Target, the DUF4168 domain-containing protein: MKTFYLSLICCFTLVSSTYSQAREEKAKKKYEAEMDRKQDEYISDFLATIEVDDFQKEIITQSMKSYFEEFKNINMLQVRDVQRQELIQNLDNTHFVDLKAMVSEDTMSKIMDALKGKWKKETNREKKKRLKKEKKKNKN

Starting minibinder: GDAELQAEIEVLADEVLAALRGAGPDPQQVREYLFYKLMEFWFDGNPNADILRRFAEAVDLRL

Structure prediction before any mutation:
Amino acid sequence: MKTFYLSLICCFTLVSSTYSQAREEKAKKKYEAEMDRKQDEYISDFLATIEVDDFQKEIITQSMKSYFEEFKNINMLQVRDVQRQELIQNLDNTHFVDLKAMVSEDTMSKIMDALKGKWKKETNREKKKRLKKEKKKNKN
Amino acid sequence: GDAELQAEIEVLADEVLAALRGAGPDPQQVREYLFYKLMEFWFDGNPNADILRRFAEAVDLRL
Repeated sequence: MKTFYLSLICCFTLVSSTYSQAREEKAKKKYEAEMDRKQDEYISDFLATIEVDDFQKEIITQSMKSYFEEFKNINMLQVRDVQRQELIQNLDNTHFVDLKAMVSEDTMSKIMDALKGKWKKETNREKKKRLKKEKKKNKN
Repeated sequence: GDAELQAEIEVLADEVLAALRGAGPDPQQVREYLFYKLMEFWFDGNPNADILRRFAEAVDLRL
């Protein structure tokens, strides 16, 4: 644990300079674009693990993107932590009303797990192993 | 265990904010940086994402 804490300090202090000085709006926009790309990849990887049709995949993608945007907006508010958590709870309770009507309860539960960090992203190595196993199963 | 980990997170939050005060970022810039860093750990599947989240919360309480 001490090694992790030292790494956290170093990572935070070394990287915070690109952000802490508020120097360039261009640098901030580049960082935000990289986060959007990572978000899109995360959502895509998650959807590959659930059985939904292409129409449902698109609806879920847009709903998850919209949720992350609102989550970001709430986290950027200058309010006390208690108020922020209340806003997040309200978002959780209201954002998915329409989506819940379009997917199974099991699928909605998996979506919530992914949005709360409870879903573990496969590594590329693990994904390759799973796909190979699935192809072997299909040949039989 | 967990209480000791939380105490270390709190000490780290104090130390980082003291260092950043000399660097001049305002509280909103610190909050934004930590949020984006947390999202990076989360989307990459970093196993330390939960510890970073707890650190970010400790920092936010001090801002």

All structures and binding changes described here were predicted by computation, not measured.

## Leu38Tyr and Glu57Arg

Neither the binder's Leu38, in helix 2, nor Glu57, in helix 3, had a steady target contact. The variant's predicted affinity rose above that of the start, making it the running best. Arg57 formed a salt bridge with target Asp81, while Tyr38 found no partner. Charge pairing probably helped, though neither mutation was tested alone.

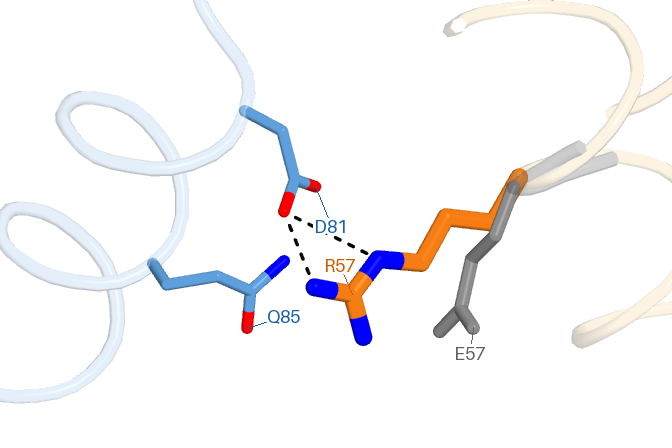
Glu57Arg near target Asp81 and Gln85, with the old side chain gray, the new one orange and target residues blue. Dashes in these pictures mark polar contacts in a single prediction; the text follows the consensus of the predictions, so the two can differ.

## Glu32Gln and Leu52Phe

Binder Glu32, in helix 2, paired with target Lys28 and touched Met76; Leu52, in helix 3, touched target Leu8. The mutations left predicted binding about unchanged and were not kept. Gln32 lost the salt bridge, and Phe52 shifted to target Ile9. A new hydrogen bond from binder Arg31 may have offset the loss.

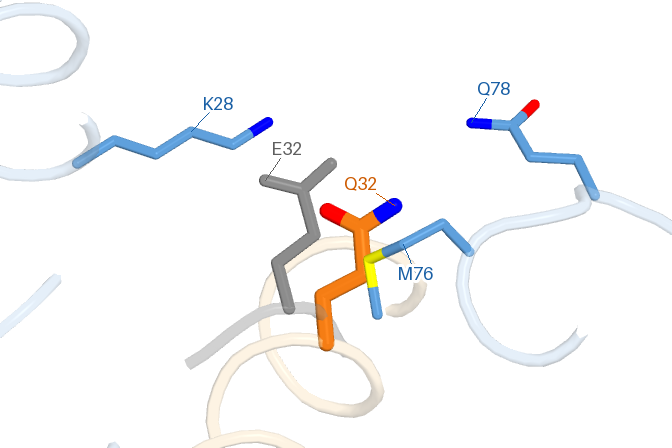
Glu32Gln near target Lys28, Met76 and Gln78.

## Gln28Asn and Arg31Thr

In helix 2, Gln28 hydrogen-bonded to target Gln78 and the Met76 backbone, while Arg31 lay near the like-charged target Arg84. The pair merited a look because it greatly impaired predicted binding. No reliable bound structure emerged, but the shorter asparagine may have been unable to reach glutamine's partners.

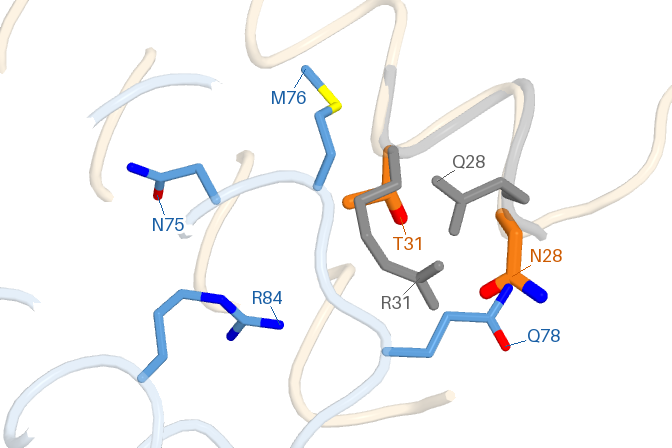
Gln28Asn and Arg31Thr near target Met76, Gln78 and Arg84.

## Glu40Lys and Asp44Ala

Both helix 2 acids lay against target Lys38, with Asp44 forming a salt bridge. Predicted affinity sank far below the running best, and the binder's placement became uncertain. Removing both negative charges and adding a positive one probably turned attraction to that lysine into repulsion.

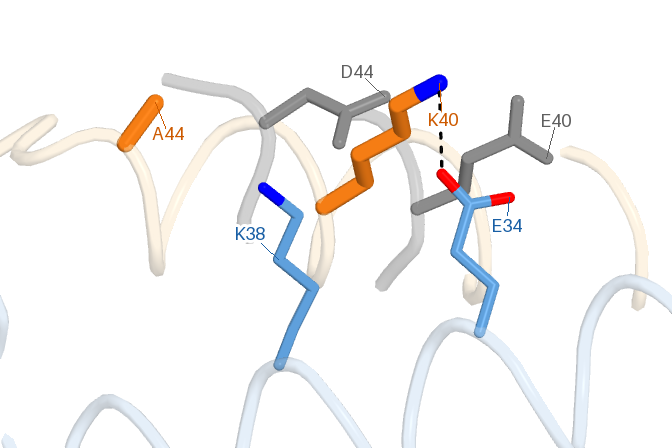
Glu40Lys and Asp44Ala near target Glu34 and Lys38.

## Phe43Glu and Gly45Tyr

Phe43, in helix 2, nestled among target Met35, Lys38, Gln39, Tyr42 and Phe68; loop residue Gly45 grazed target Lys121 and Thr123. The mutations sharply weakened modelled binding, leaving no dependable complex. Burying a charge in place of the ring was probably costly, and losing the flexible glycine may also have hurt.

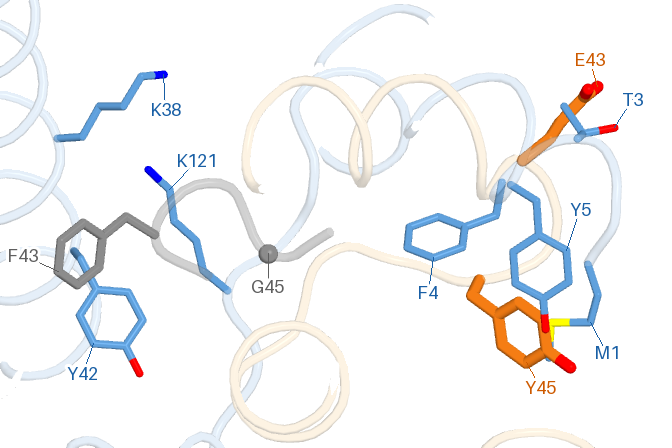
Phe43Glu and Gly45Tyr, laid onto the earlier pose, near target Lys38, Tyr42 and Lys121.

## Phe43Ser and Gly45Glu

Here a small polar residue replaced the same enclosed ring, and an acid replaced the loop glycine. This pair was instructive because it severely impaired predicted binding. Again the binder could not be placed reliably. Serine is uncharged, so lost aromatic packing or a disturbed loop could explain both variants.

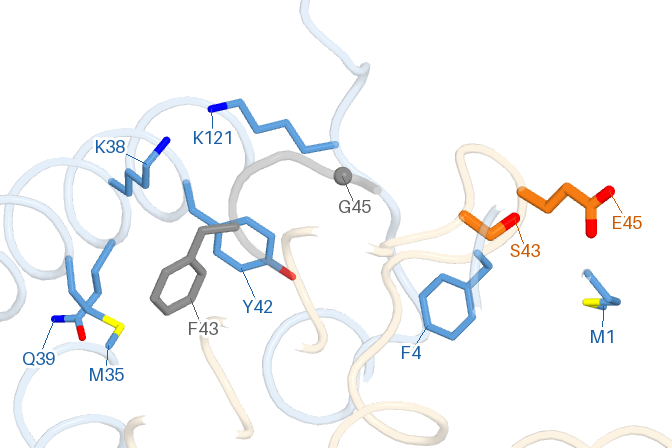
Phe43Ser and Gly45Glu, laid onto the earlier pose, near target Met35, Tyr42 and Lys121.

## Pro25Met and Trp42Ile

Loop residue Pro25 brushed target Val15. Trp42, in helix 2, hydrogen-bonded to target Tyr42 and touched Phe68 and Leu115 through Gly117. Predicted affinity rose far above the running best, and both mutations were carried forward.

Met25 reached target Tyr19, while Ile42 touched only target Tyr42 and Gly117. Binder Ala23, Tyr33 and Tyr38 gained contacts with target Ser16, Phe12 and Phe71, respectively. Shedding the bulky indole, or freeing the loop of proline, may have let the helices settle better.

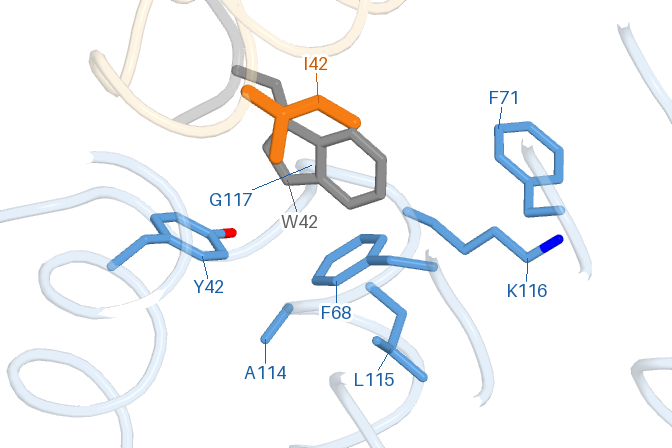
Trp42Ile near target Tyr42, Phe68 and Gly117.

## Ala3Glu and Ile42Val

Ala3, in helix 1, had no steady partner, whereas Ile42 touched target Tyr42 and Gly117. The mutations left computed binding essentially unchanged and were dropped. Glu3 stayed free and Val42 kept both contacts, suggesting that either beta-branched residue fitted.

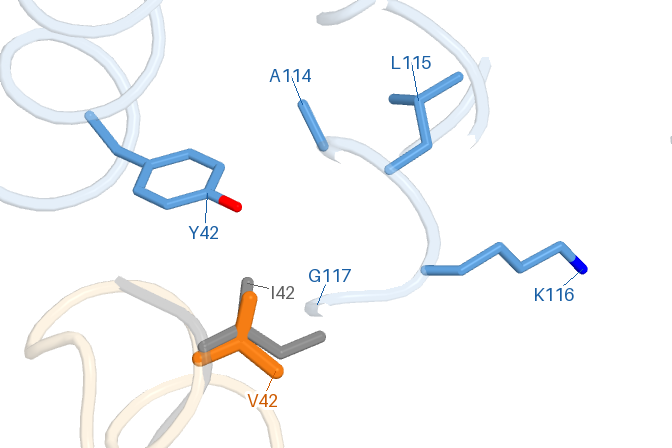
Ile42Val near target Tyr42 and Gly117.

## Leu12Ala and Ala23Val

In helix 1, Leu12 lay against target Tyr5, Leu8 and Ile9, and Ala23 against target Ser16. The pair deserved attention because it hardly moved predicted binding; the running best stood. Both positions lost their contacts, which therefore probably contributed little.

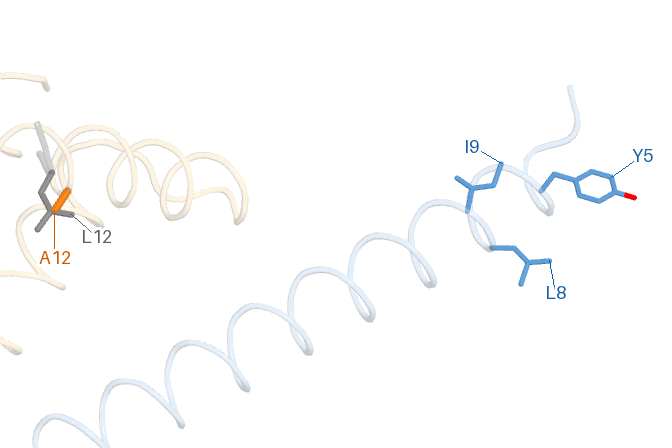
Leu12Ala near target Tyr5, Leu8 and Ile9.

## Arg31Met and Leu34Val

In helix 2, Arg31 touched target Asn75 and lay near Arg84, while Leu34 touched target Phe12. Predicted affinity sank below the running best. Met31 had no steady contact, Val34 still met target Phe12, and binder Gln28 lost its hydrogen bond to the target backbone. These losses may have outweighed any relief of charge repulsion.

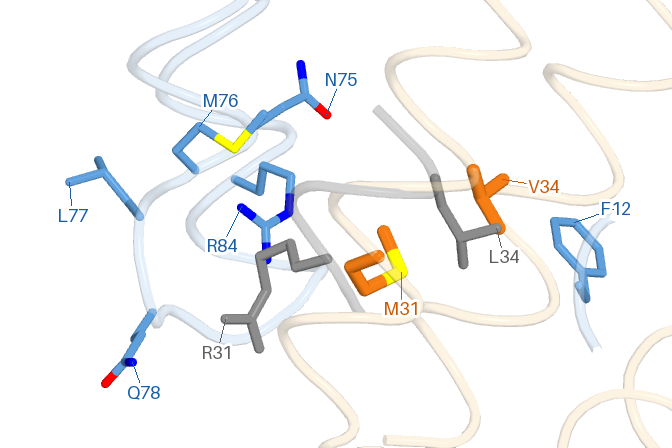
Arg31Met and Leu34Val near target Phe12, Asn75 and Arg84.

## Ile42Leu and Asp44Glu

Near the end of helix 2, Ile42 touched target Tyr42 and Gly117, and Asp44 paired with target Lys38. The mutations weakened predicted binding. Those contacts survived and Leu42 added target Phe68, but binder Glu32 lost its salt bridge and Ala23 its contact. Altered branching or a longer acid may have shifted the binder.

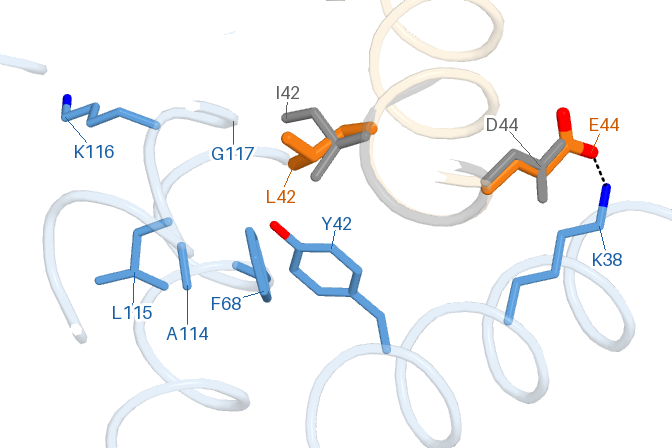
Ile42Leu and Asp44Glu near target Lys38, Tyr42 and Phe68.

## Phe55Leu and Leu61Arg

In helix 3, Phe55 touched target Leu8 and Phe12, and Leu61 rested against target Asp81. The pair was worth a look because it improved predicted binding, giving a new running best. Leu55 retained target Phe12, and Arg61 joined Arg57 in bridging to target Asp81. That acid probably preferred a cation to a hydrophobic neighbor, although Leu55's share was unresolved.

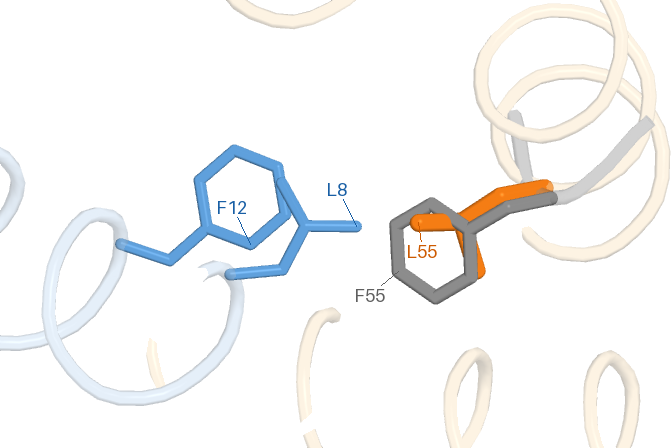
Phe55Leu near target Leu8 and Phe12.

## Lys37Arg and Asn48Asp

Lys37, in helix 2, touched target Phe12, and loop residue Asn48 touched target Phe4. Predicted affinity stayed level with the running best, which was retained. Arg37 only skimmed target Cys11 and Tyr31, while Asp48, similar in shape to asparagine, kept its contact. The lysine's packing seemed dispensable.

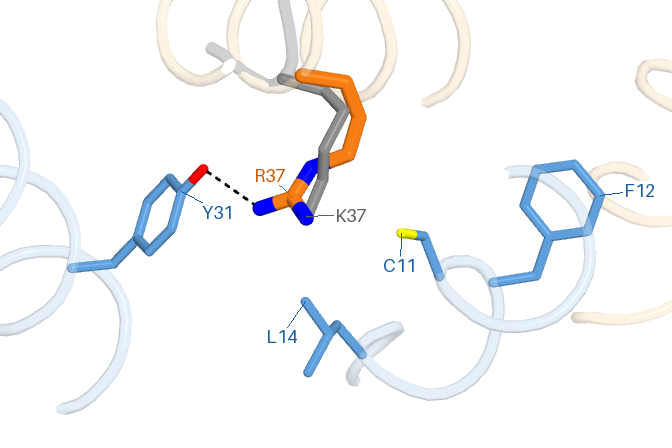
Lys37Arg near target Cys11, Phe12 and Tyr31.

## Val16Asn and Asn48Met

Val16, in helix 1, met target Phe12, and Asn48 met target Phe4. The mutations left modelled binding much the same and were set aside. Both contacts vanished, while binder Arg53 gained a hydrogen bond to target Asn75. The lost contacts were probably minor or compensated.

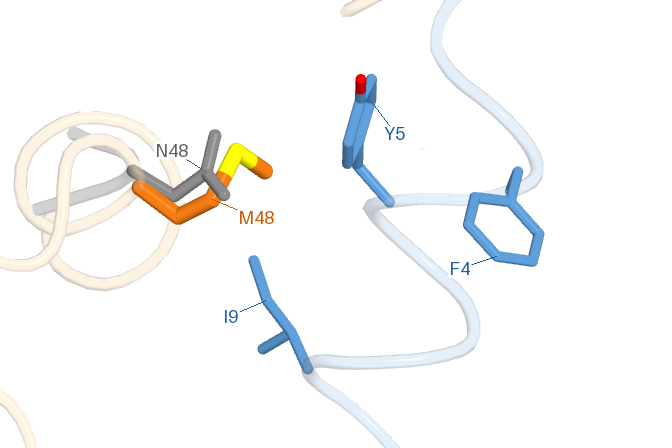
Asn48Met near target Phe4, Tyr5 and Ile9.

## Met25Leu and Ile42Val

Loop residue Met25 by now had no steady contact; Ile42 still touched target Tyr42 and Gly117. The pair was informative because it scarcely moved predicted binding, and it was not adopted. Leu25 reached target Tyr19 without evident benefit, and valine again preserved isoleucine's contacts.

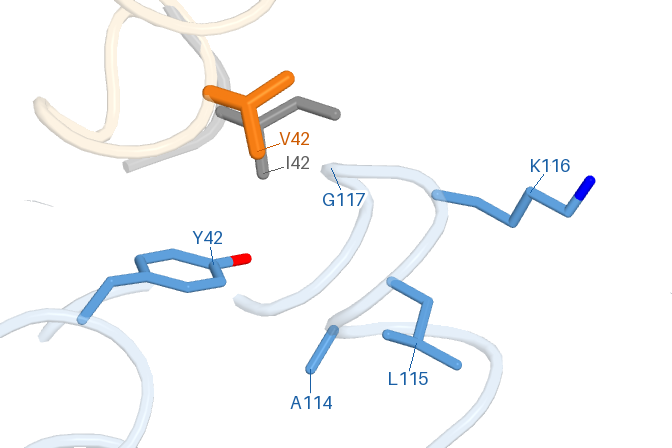
Ile42Val near target Tyr42 and Gly117.

## Val16Met and Phe43Asp

Val16 touched target Phe12, and Phe43 filled the pocket lined by target Met35, Tyr42 and Phe68. Predicted affinity fell far below the running best. Met16 kept its contact, but Asp43 touched only target Lys38. With binder Gly45 intact this time, the emptied pocket was the likeliest cause.

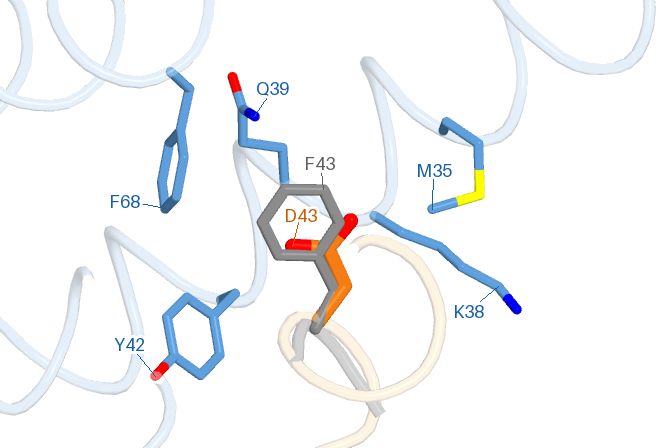
Phe43Asp near target Met35, Lys38, Tyr42 and Phe68.

## Ala19Tyr and Ala23Gln

In helix 1, Ala19 had no steady partner, and Ala23 touched target Ser16. The mutations left predicted binding about unchanged and were not kept. Neither larger side chain engaged the target, so both probably faced solvent.

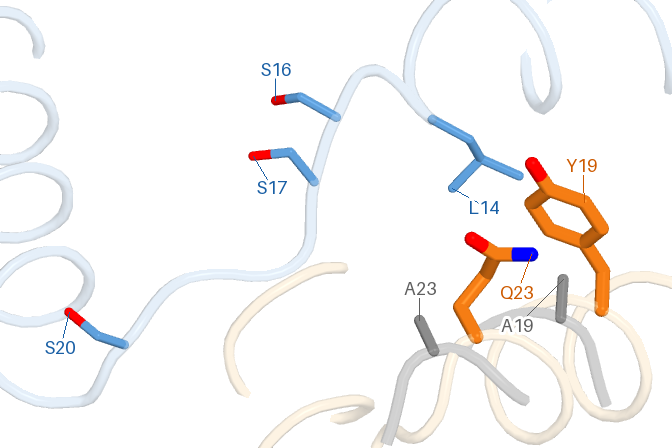
Ala19Tyr and Ala23Gln near target Leu14, Ser16 and Ser20.

## Leu34Glu and Tyr36Trp

In the middle of helix 2, Leu34 touched target Phe12, and Tyr36 lay against target Tyr31, Glu32 and Met35. The pair merited attention because it greatly impaired predicted binding. No trustworthy complex resulted. A charge beside the target's phenylalanine, an oversized ring, or both may have been responsible.

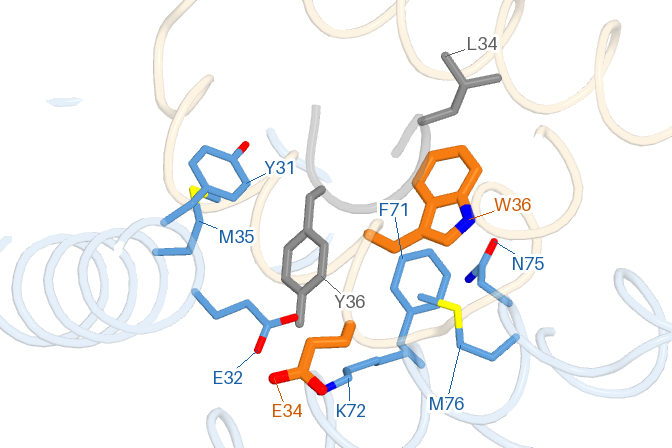
Leu34Glu and Tyr36Trp, laid onto the earlier pose, near target Tyr31, Glu32 and Met35.

## Leu12Phe and Met25Gln

Leu12, in helix 1, touched target Ile9, while Met25 in the loop had no steady partner. Predicted affinity stayed level with the running best, which remained in place. Neither new residue held a contact, again suggesting that these positions were peripheral.

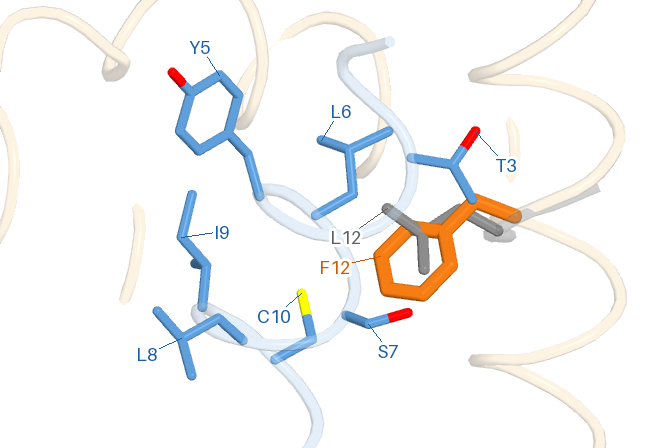
Leu12Phe near target Tyr5, Leu8 and Ile9.

## The design and its target

The overall best carried Pro25Met, Leu38Tyr, Trp42Ile, Phe55Leu, Glu57Arg and Leu61Arg. It had a confidently modelled interface and was predicted to bind far better than the start.

Final sequence: GDAELQAEIEVLADEVLAALRGAGMDPQQVREYLFYKYMEFIFDGNPNADILRRLARAVDRRL

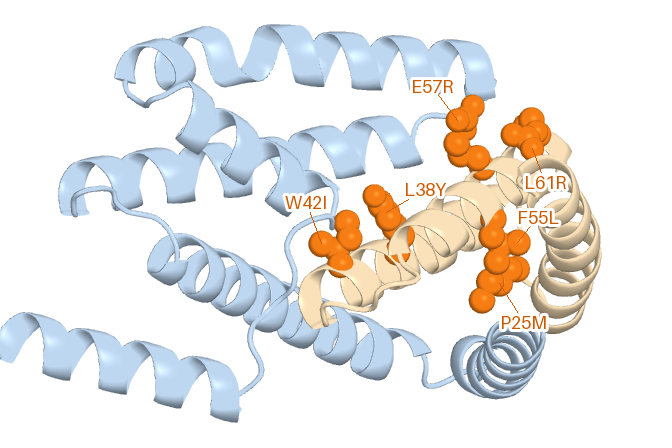
The final complex, with the target pale blue, the binder pale orange and side chains that differ from the start as orange spheres.

The predictions favored an interface carried by binder helix 2. The strongest case was for aromatic Phe43 in the pocket around target Met35, Tyr42 and Phe68, beside a compact, beta-branched residue at binder position 42. They also favored acids at 40 and 44 facing target Lys38, hydrophobic Leu34 on target Phe12, Tyr36 against target Tyr31, and long polar residues at 28 and 31 near target Asn75 and Met76. In helix 3, arginines at 57 and 61 suited target Asp81. Because mutations came in pairs, these individual assignments remained inferences.

Binder positions 3, 12, 19, 23, 25 and 48 tolerated change. The predictions argued against small polar or acidic residues at 43, against removing the acids facing target Lys38, against shortening 28 and 31 together, and against combining a charge at 34 with a larger ring at 36.